Nanobody mutations against a CMP/dCMP-type deaminase domain-containing protein from Actinomycetota

Target sequence: MRDVQRTTDWDEYFLNIARETARRSNCTRRQHGAVIVKNRRIRSTGYNGAPSGHPHCDEGACPRASSEAASGWGHDNCIAIHAEANAILYSAPEEREGASIYITGVPCFGCAKFIANSGIGEVVATGATYDDWDRVRRFLLDCDVRVRLL

Starting nanobody, numbered sequentially along the chain: QVQLQESGGGLVQAGGSLRLSCAASERTFRLYDMGWFRQGPGKEREFAAAIDYKGRRTYYADSVKGRFTISRDNDKNTVYLQMNSLKPDDTAVYYCAALNNLSEDYNRIFRSIDYWGQGTQVTVSS

The two are predicted to dock like this:
């Protein structure tokens, strides 16, 4: 008799780990996680949150919002470091070269720039896209970074 | 935007062979997984074959496995479908497609298609 066995797709496996990583986020608005994977091994993880040493987003006002001297009063100047940026920052360069980064949302343009210059070869993302996403995706492709949406 | 153009279709007798080609307009082609799909008369469009962006892994529908071979040449921005031992049931419009994601669960393949080609007719006479 054939056994029916649940098979976890490798992409779903690493995305689920990125989702679990997101649960550490102290952001009150959006919680995101990222994992860097090479040769089916996790090389780094990251979640979005205030920089190390700064009060958490759920504990106080963002001091960087008021530091813009320009007319950007009330600007959405969130101080949180994005999950994918943190994953890159806490990875060794050799460990991320040619790696895949799994992200619980599509990256913004700022994070796409970091990804493009980090040596990562592939973005695997899930979640809603946004109006400017096509431009960001093309930017990554032009930098020889694959983009896969699950 | 990637534009895809199929060629190589035509009329062939059962048991014969054809080779389809799909040329892509941009070098970003080399970052896409590619697939061949087909739509027979009165049928829904169905998956036939897929190949990852490096050409290392291939996947086939059960109905074509062992008879069709997908390959790609990234220097020419072209993907191929070699079709051998053709049957009348293989009669269809064949489409190439650029995939943003290819997994071992190819049931998800339709959700990953970014771009479709225009299609080329293959007719297999009995």
């Amino acid at each position: 008799m054939r056994d029916v066995q649940r098979t976890t797709d490798w992409d779903e496996y690493f995305l689920n780990i990125a989702r679990e990583t997101a649960r550490r986020s102290n952001c009150t608005r959006r919680q995101h996680g990222a994992v860097i994977v090479k040769n089916r091994r996790i090389r780094s993880t990251g979640y979005n949150g205030a920089p190390s040493g700064h009060p958490h987003c759920d504990e106080g006002a963002c001091p960087r919002a008021s530091s813009e001297a320009a007319s950007g009063w009330g600007h959405d100047n969130c101080i949180a470091i994005h999950a994918e940026a943190n994953a890159i920052l806490y990875s060794a360069p050799e460990e991320r070269e040619g790696a895949s980064i799994y992200i619980t949302g599509v990256p913004c343009f700022g994070c796409a720039k970091f990804i493009a210059n980090s040596g990562i070869g592939e973005v695997v993302a899930t979640g809603a896209t946004y109006d400017d996403w096509d431009r960001v995706r093309r930017f990554l492709l032009d930098c020889d970074v694959r983009v896969r949406l699950l | 935007q990637v534009q895809l153009q199929e060629s190589g279709g035509g009329l062939v007798q059962a048991g014969g062979s054809l080779r389809l080609s799909c040329a892509a307009s941009e070098r970003t082609f080399r970052l896409y997984d590619m697939g061949w799909f087909r739509q027979g008369p009165g049928k829904e469009r169905e998956f036939a074959a897929a190949i990852d962006y490096k050409g290392r892994r291939t996947y086939y529908a059960d109905s074509v496995k062992g008879r069709f071979t997908i390959s790609r040449d990234n220097d020419k921005n072209t993907v191929y479908l070699q079709m051998n031992s053709l049957k009348p049931d293989d009669t269809a419009v064949y489409y190439c497609a650029a995939l943003n994601n290819l997994s071992e669960d190819y049931n998800r393949i339709f959700r990953s298609i970014d771009y479709w080609g225009q299609g080329t007719q293959v007719t297999v006479s009995s």

All structures and binding effects here are predictions from modelled interfaces, not measurements.

Round 1. Mutating the nanobody's Leu31 to Asn in CDR1 and Tyr53 to Ser in CDR2 gives a large predicted loss. In the parent, Leu31 rests against the target's Leu141, Asp144 and Arg146 and makes a backbone hydrogen bond to Arg146, while Tyr53 leans on that same arginine. The variant cannot be placed reliably. Both replacements offer less nonpolar surface, which may matter here, and the starting design stays the parent.

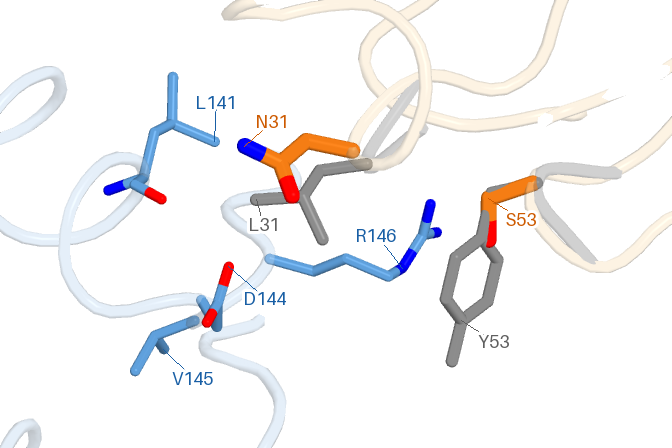
Leu31 to Asn and Tyr53 to Ser, overlaid on the parent's pose near target Leu141, Asp144 and Arg146, with old side chains gray, new ones orange and target residues blue. The close-ups each come from a single predicted structure, whose polar contacts are dashed; only those that persist from model to model count as bonds in the text.

Round 2. Arg27 to Lys in CDR1 with Asn100 to Asp in CDR3 is expected to reduce affinity. The parent's Arg27 forms a salt bridge with target Asp144, and its Asn100 hydrogen bonds to the backbone of target Leu149. Lysine keeps the charge, but aspartate gives up the amide's ability to donate a hydrogen bond. The variant's pose is uncertain, so neither explanation can be checked, and both mutations are dropped.

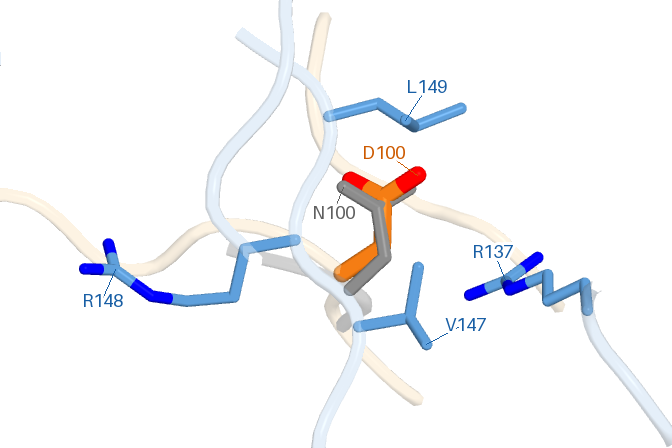
Asn100 to Asp beside target Arg137, Val147, Arg148 and Leu149.

Round 3. Asn101 to Val in CDR3 is predicted to strengthen binding. The asparagine hydrogen bonded to target Arg148 and lay against both Arg148 and Leu150. Valine keeps only the Leu150 contact, a natural pairing of two nonpolar side chains, while the neighbouring Asn100 picks up a backbone hydrogen bond to Arg148. The loop may now sit better along the target's strand. This variant becomes the parent.

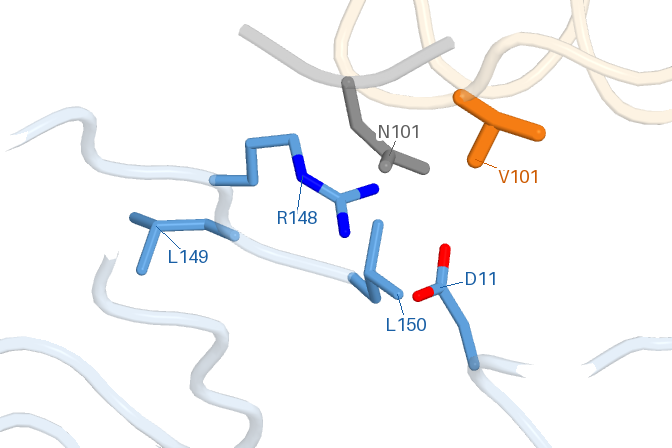
Asn101 to Val with target Asp11, Arg148, Leu149 and Leu150.

Round 4. Thr28 to Ile in CDR1 plus Arg108 to Ser in CDR3 is expected to reduce affinity sharply. Thr28 touches the target's helical Leu141, and Arg108 lies against target Asp9 in a salt bridge. Serine is too short and lacks the charge to replace that bridge, although the bulkier isoleucine could also contribute. No dependable binding mode emerges, and the parent is kept.

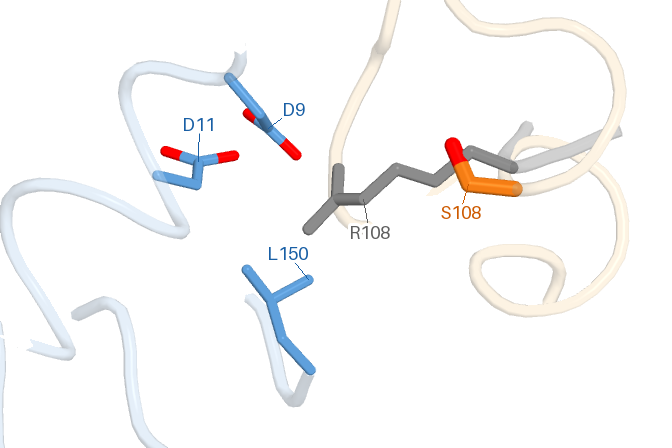
Arg108 to Ser, superimposed on the parent's pose near target Asp9, Asp11 and Leu150.

Round 5. A large predicted loss follows from Asp33 to Gln in CDR1 together with Tyr53 to Arg. Both original residues engage target Arg146, Asp33 through a salt bridge and Tyr53 through side-chain packing. The mutations remove a negative charge and add a positive one next to that arginine, so repulsion is a reasonable guess, though the variant's placement is unresolved. Neither is retained.

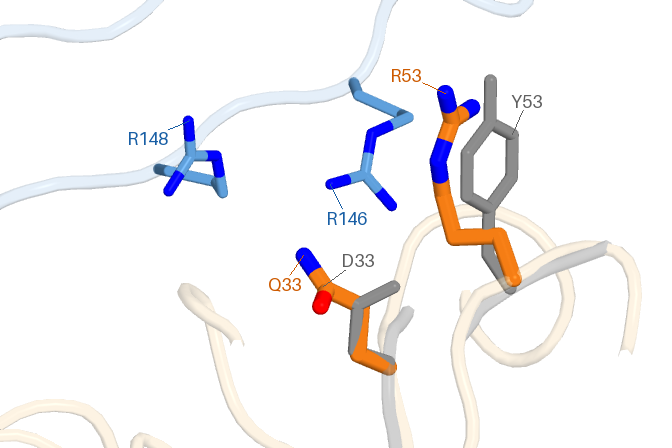
Tyr53 to Arg and Asp33 to Gln, laid over the parent's pose by target Arg146 and Arg148.

Round 6. Three CDR3 mutations, Asn100 to Trp, Asn107 to Leu and Arg108 to Ser, are predicted to weaken binding greatly. The parent's Asn100 fits against target Arg148 and Leu149 and hydrogen bonds to both, Arg108 pairs with Asp9, and Asn107 has no lasting contact. A large indole may not fit where the small amide does, and serine cannot supply the salt bridge. The model finds no convincing pose, and the parent stands.

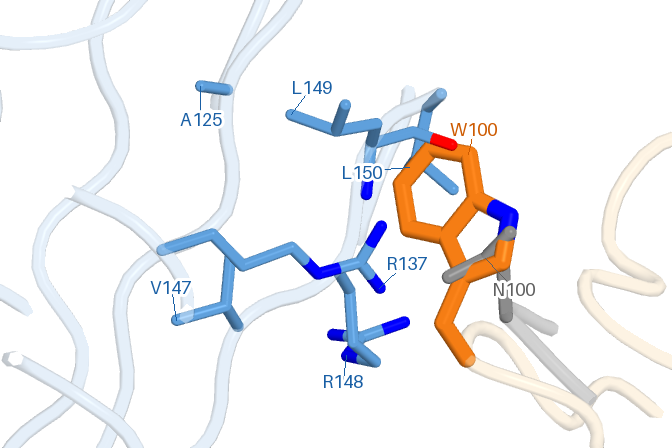
Asn100 to Trp, overlaid on the parent's pose near target Arg137 and Val147 through Leu150.

Round 7. Tyr53 to Trp, with Ile113 to Val and Tyr115 to Ile in CDR3, is expected to enhance affinity. Trp53 lies against target Arg146 as the tyrosine did, and its broader ring may suit the flat guanidinium group better. Positions 113 and 115 make no consistent target contact before or after, and the nanobody's Arg27 loses its salt bridge to Asp144. The credit cannot be divided among the three mutations, and all go into the new parent.

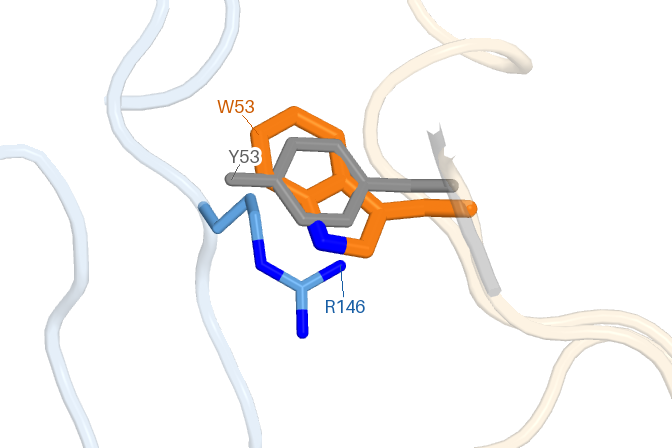
Tyr53 to Trp next to target Arg146.

Round 8. Combining Leu31 to Phe and Tyr32 to Asp in CDR1 with Arg108 to Lys produces a steep predicted loss. Leu31 occupies the patch formed by target Leu141, Asp144 and Arg146, whereas Tyr32 only grazes Leu141 and Arg146 in this parent. Phenylalanine may be the wrong shape for the patch, and lysine, though still positive, may not reproduce arginine's pairing with Asp9. With no trustworthy pose the cause stays open, and the set is discarded.

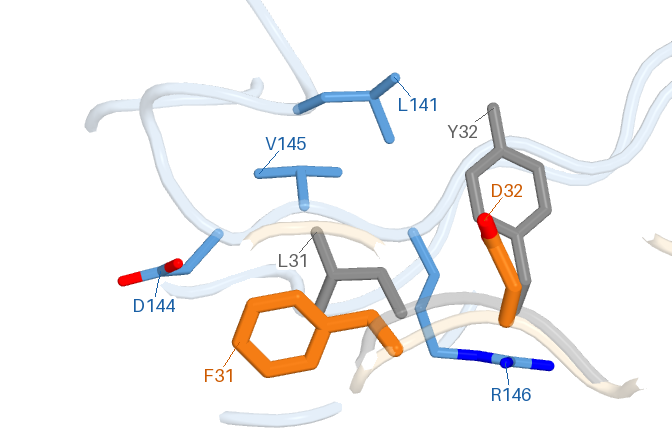
Leu31 to Phe and Tyr32 to Asp, placed on the parent's pose near target Leu141, Asp144 and Arg146.

Round 9. Arg30 to Leu, Leu31 to Arg and Asp33 to Glu, all in CDR1, are predicted to weaken binding substantially. The parent uses Arg30 for a salt bridge to target Asp144 and Asp33 for another to Arg146, with Leu31 nestled against both target residues. The mutations remove one bridging charge, extend the other's reach and put a positive side chain near Arg146. Any of these could explain why the variant fails to settle into a clear pose. The parent is unchanged.

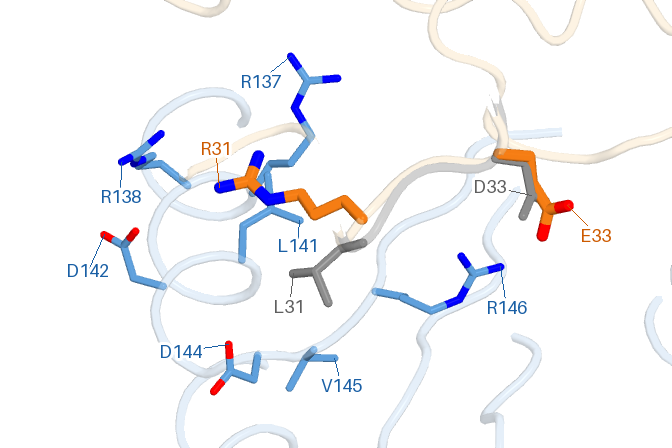
Leu31 to Arg and Asp33 to Glu, superimposed on the parent's pose near target Leu141, Asp144 and Arg146.

Round 10. Met34 to Leu in CDR1 leaves predicted binding essentially unchanged. Neither side chain engages the target, and the swap keeps a nonpolar residue of similar size. The salt bridge from the nanobody's Arg27 to Asp144 reappears without a clear benefit, suggesting that it is dispensable. The parent keeps Met34.

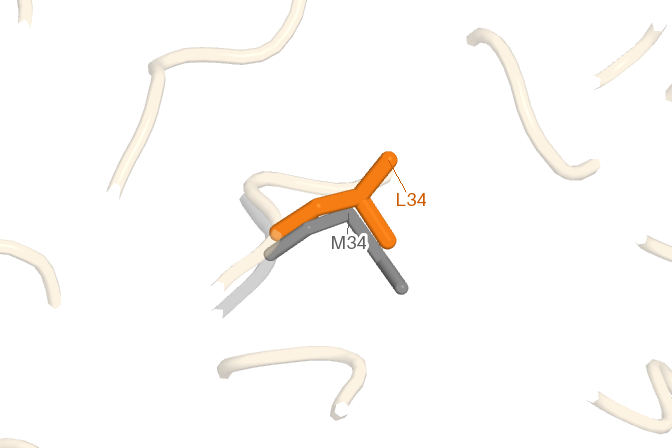
Met34 to Leu, with no target residue near enough to be drawn.

Round 11. Leu31 to Gly with Arg108 to Ile is expected to reduce affinity heavily. Glycine removes the side chain that meets target Leu141, Asp144 and Arg146, and it may loosen the backbone that bonds to Arg146. Isoleucine has no charge to offer Asp9. The modelled complex is too uncertain to separate these effects, and neither mutation is kept.

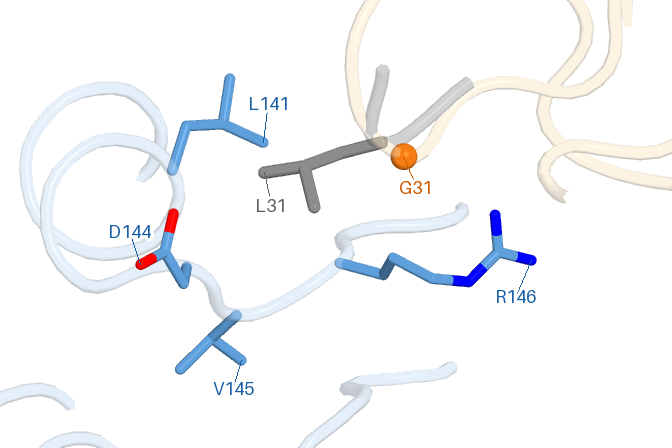
Leu31 to Gly, overlaid on the parent's pose beside target Leu141, Asp144, Val145 and Arg146.

Round 12. For Leu31 to Val, Asp33 to Glu and Asn100 to Asp, the result is a large predicted loss. These look conservative, but each alters a residue that contacts the target's strand: Leu31 and Asp33 at Arg146, and Asn100 at Arg148 and Leu149. Valine is shorter, glutamate is longer and aspartate lacks the amide donor. Exact geometry may matter, though the variant has no reliable pose to confirm it. The parent carries on.

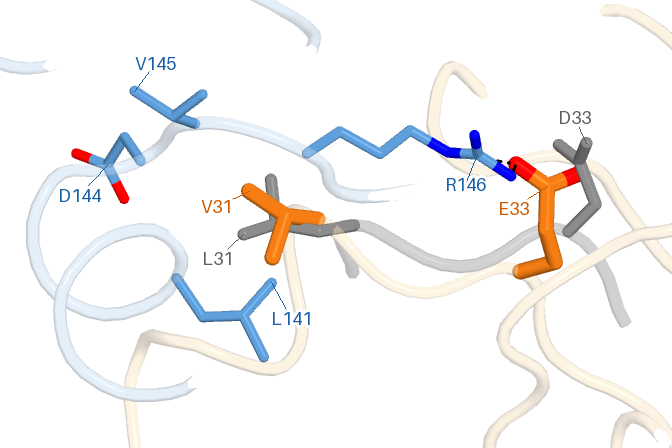
Leu31 to Val and Asp33 to Glu with target Leu141, Asp144, Val145 and Arg146.

Round 13. Arg108 to Asp, on its own, is predicted to weaken binding severely. The salt bridge to target Asp9 disappears, and Asp108 finds no stable partner. The nanobody shifts, and Asn100 loses its backbone hydrogen bond to Arg148. Arg27 regains Asp144 and Val101 regains Leu150, a contact that had lapsed in the parent, but these do not compensate. Reversing the charge next to an acidic residue is the likely cause, and Arg108 stays.

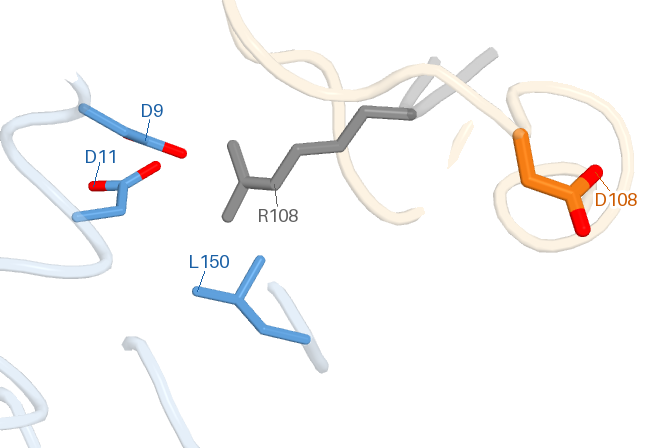
Arg108 to Asp near target Asp9, Asp11 and Leu150.

Round 14. Ile109 to Met and Phe110 to Leu in CDR3 bring a predicted gain. Neither position holds a persistent contact with the target in either design, so the contacts do not explain the result. The pair directly follows Arg108 and might affect how the loop presents it, but that is speculation. Both mutations join the parent.

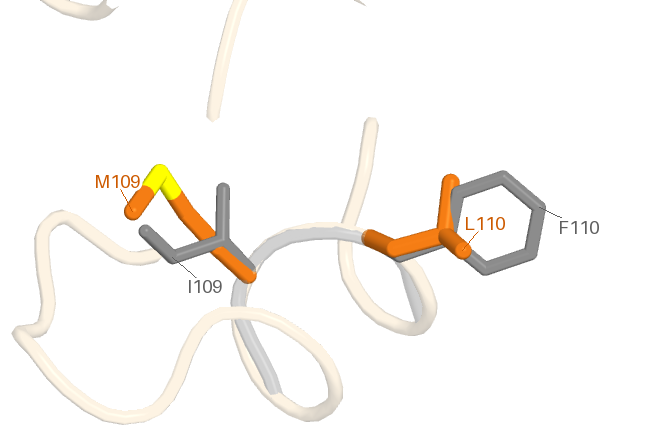
Ile109 to Met and Phe110 to Leu, with no target residue close enough to appear.

Round 15. Leu31 to Thr, Asn100 to Ala and Arg108 to Ile together are expected to reduce affinity by a wide margin. Threonine offers less nonpolar surface to target Leu141, alanine cannot make a side-chain hydrogen bond to Leu149, and isoleucine cannot form a salt bridge with Asp9. Separate parts of the interface change at once, and the variant's position on the target is left undefined. None is carried forward.

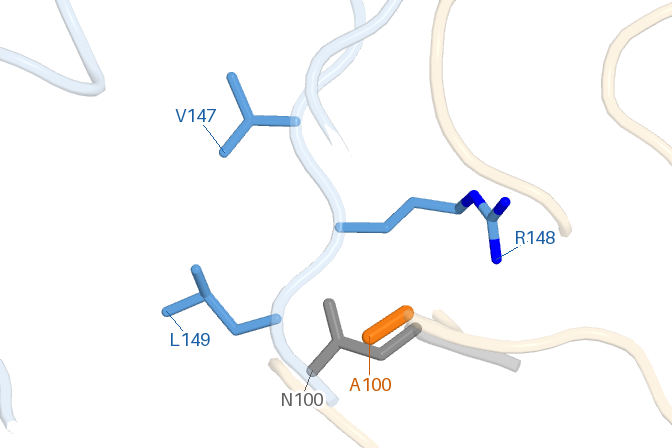
Asn100 to Ala, laid over the parent's pose by target Val147, Arg148 and Leu149.

Round 16. The single mutation Asn100 to Lys gives a major predicted loss. Asparagine sits close against target Arg148 and Leu149, hydrogen bonding through both its backbone and its side chain. Lysine is longer and brings a positive charge near Arg148, so poor fit and repulsion are both plausible. This one change is enough to leave the pose in doubt, and the parent keeps Asn100.

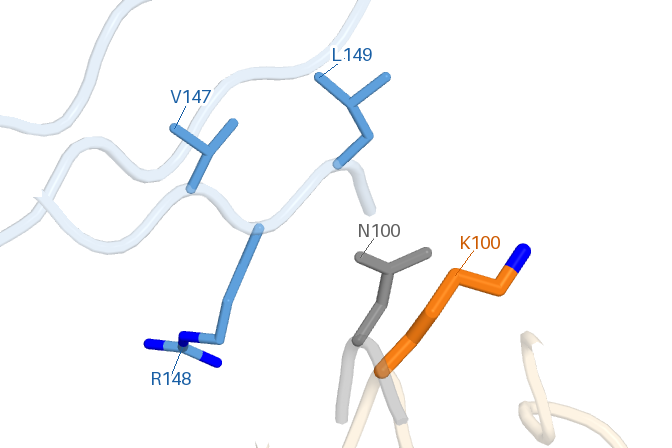
Asn100 to Lys alongside target Val147, Arg148 and Leu149.

Round 17. Leu31 to Trp alone is predicted to weaken binding markedly. Tryptophan still touches target Leu141, Asp144 and Arg146, keeps the backbone hydrogen bond to Arg146, and even adds a hydrogen bond to the backbone of Leu141. The contacts therefore do not account for the loss. The large ring may be an awkward fit, and an extra hydrogen bond evidently does not guarantee a better predicted interface. Leu31 remains.

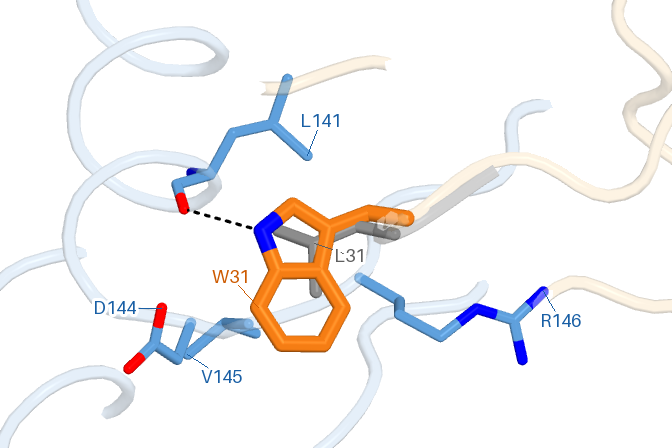
Leu31 to Trp among target Leu141, Asp144, Val145 and Arg146.

Round 18. Leu31 to Trp, Asn100 to Tyr and Asp114 to Trp in CDR3 are expected to reduce affinity drastically. Trp31 was already unfavorable alone, Tyr100 puts a ring where a compact amide meets target Arg148 and Leu149, and Trp114 cannot keep the aspartate's salt bridge to target Arg137. No credible pose is obtained, so the individual contributions are unknown, and the parent is retained.

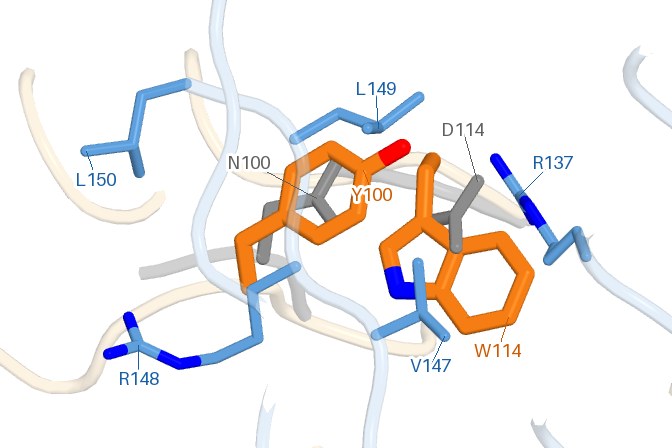
Asn100 to Tyr and Asp114 to Trp, overlaid on the parent's pose near target Arg137, Arg148 and Leu149.

The best design overall comes from round 14 and carries Tyr53 to Trp, Asn101 to Val, Ile109 to Met, Phe110 to Leu, Ile113 to Val and Tyr115 to Ile. It is predicted to bind far better than the starting nanobody, and its interface is modelled with confidence.

Final sequence: QVQLQESGGGLVQAGGSLRLSCAASERTFRLYDMGWFRQGPGKEREFAAAIDWKGRRTYYADSVKGRFTISRDNDKNTVYLQMNSLKPDDTAVYYCAALNVLSEDYNRMLRSVDIWGQGTQVTVSS

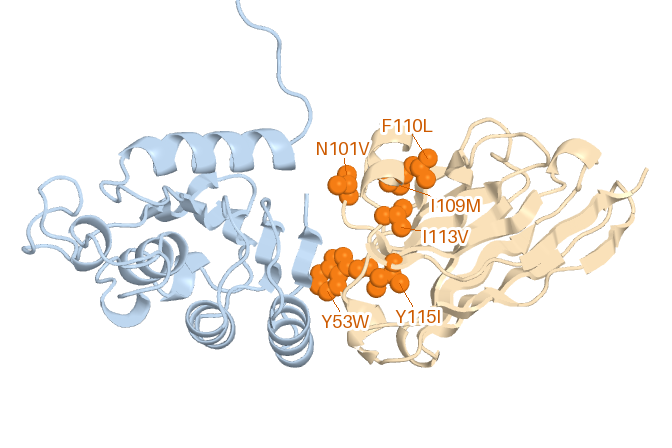
The whole final complex, with the target pale blue, the nanobody pale orange and the side chains that differ from the start as orange spheres.

The predictions favor a binder that follows the target's strand from Arg146 to Leu149 and covers Leu141 on the adjacent helix. In the nanobody, that means leucine at 31, with Thr28 also touching Leu141, and a compact asparagine at 100 to hydrogen bond with Arg148 and Leu149. Every variant that replaced Leu31 or Asn100 gave a predicted loss, although only Trp31 and Lys100 were tried alone.

Around this core, the modelled interface favors complementary charges. The nanobody's Arg108 pairs with target Asp9, Arg30 with Asp144, Asp33 with Arg146, Asp114 with Arg137 and, in the final design, Glu26 with Arg138. Only the Arg108 pairing was probed by a mutation on its own. An aromatic ring at 53 appears to suit Arg146, and valine is preferred to asparagine at 101, even though its Leu150 contact does not persist in the final model.

The predictions argue against a bulky ring at 31, a long positive side chain at 100 and a negative charge at 108, and they give no support for shrinking 31 or removing the aromatic at 53. They favor keeping those anchors and making modest nonpolar changes in the surrounding CDR3 positions.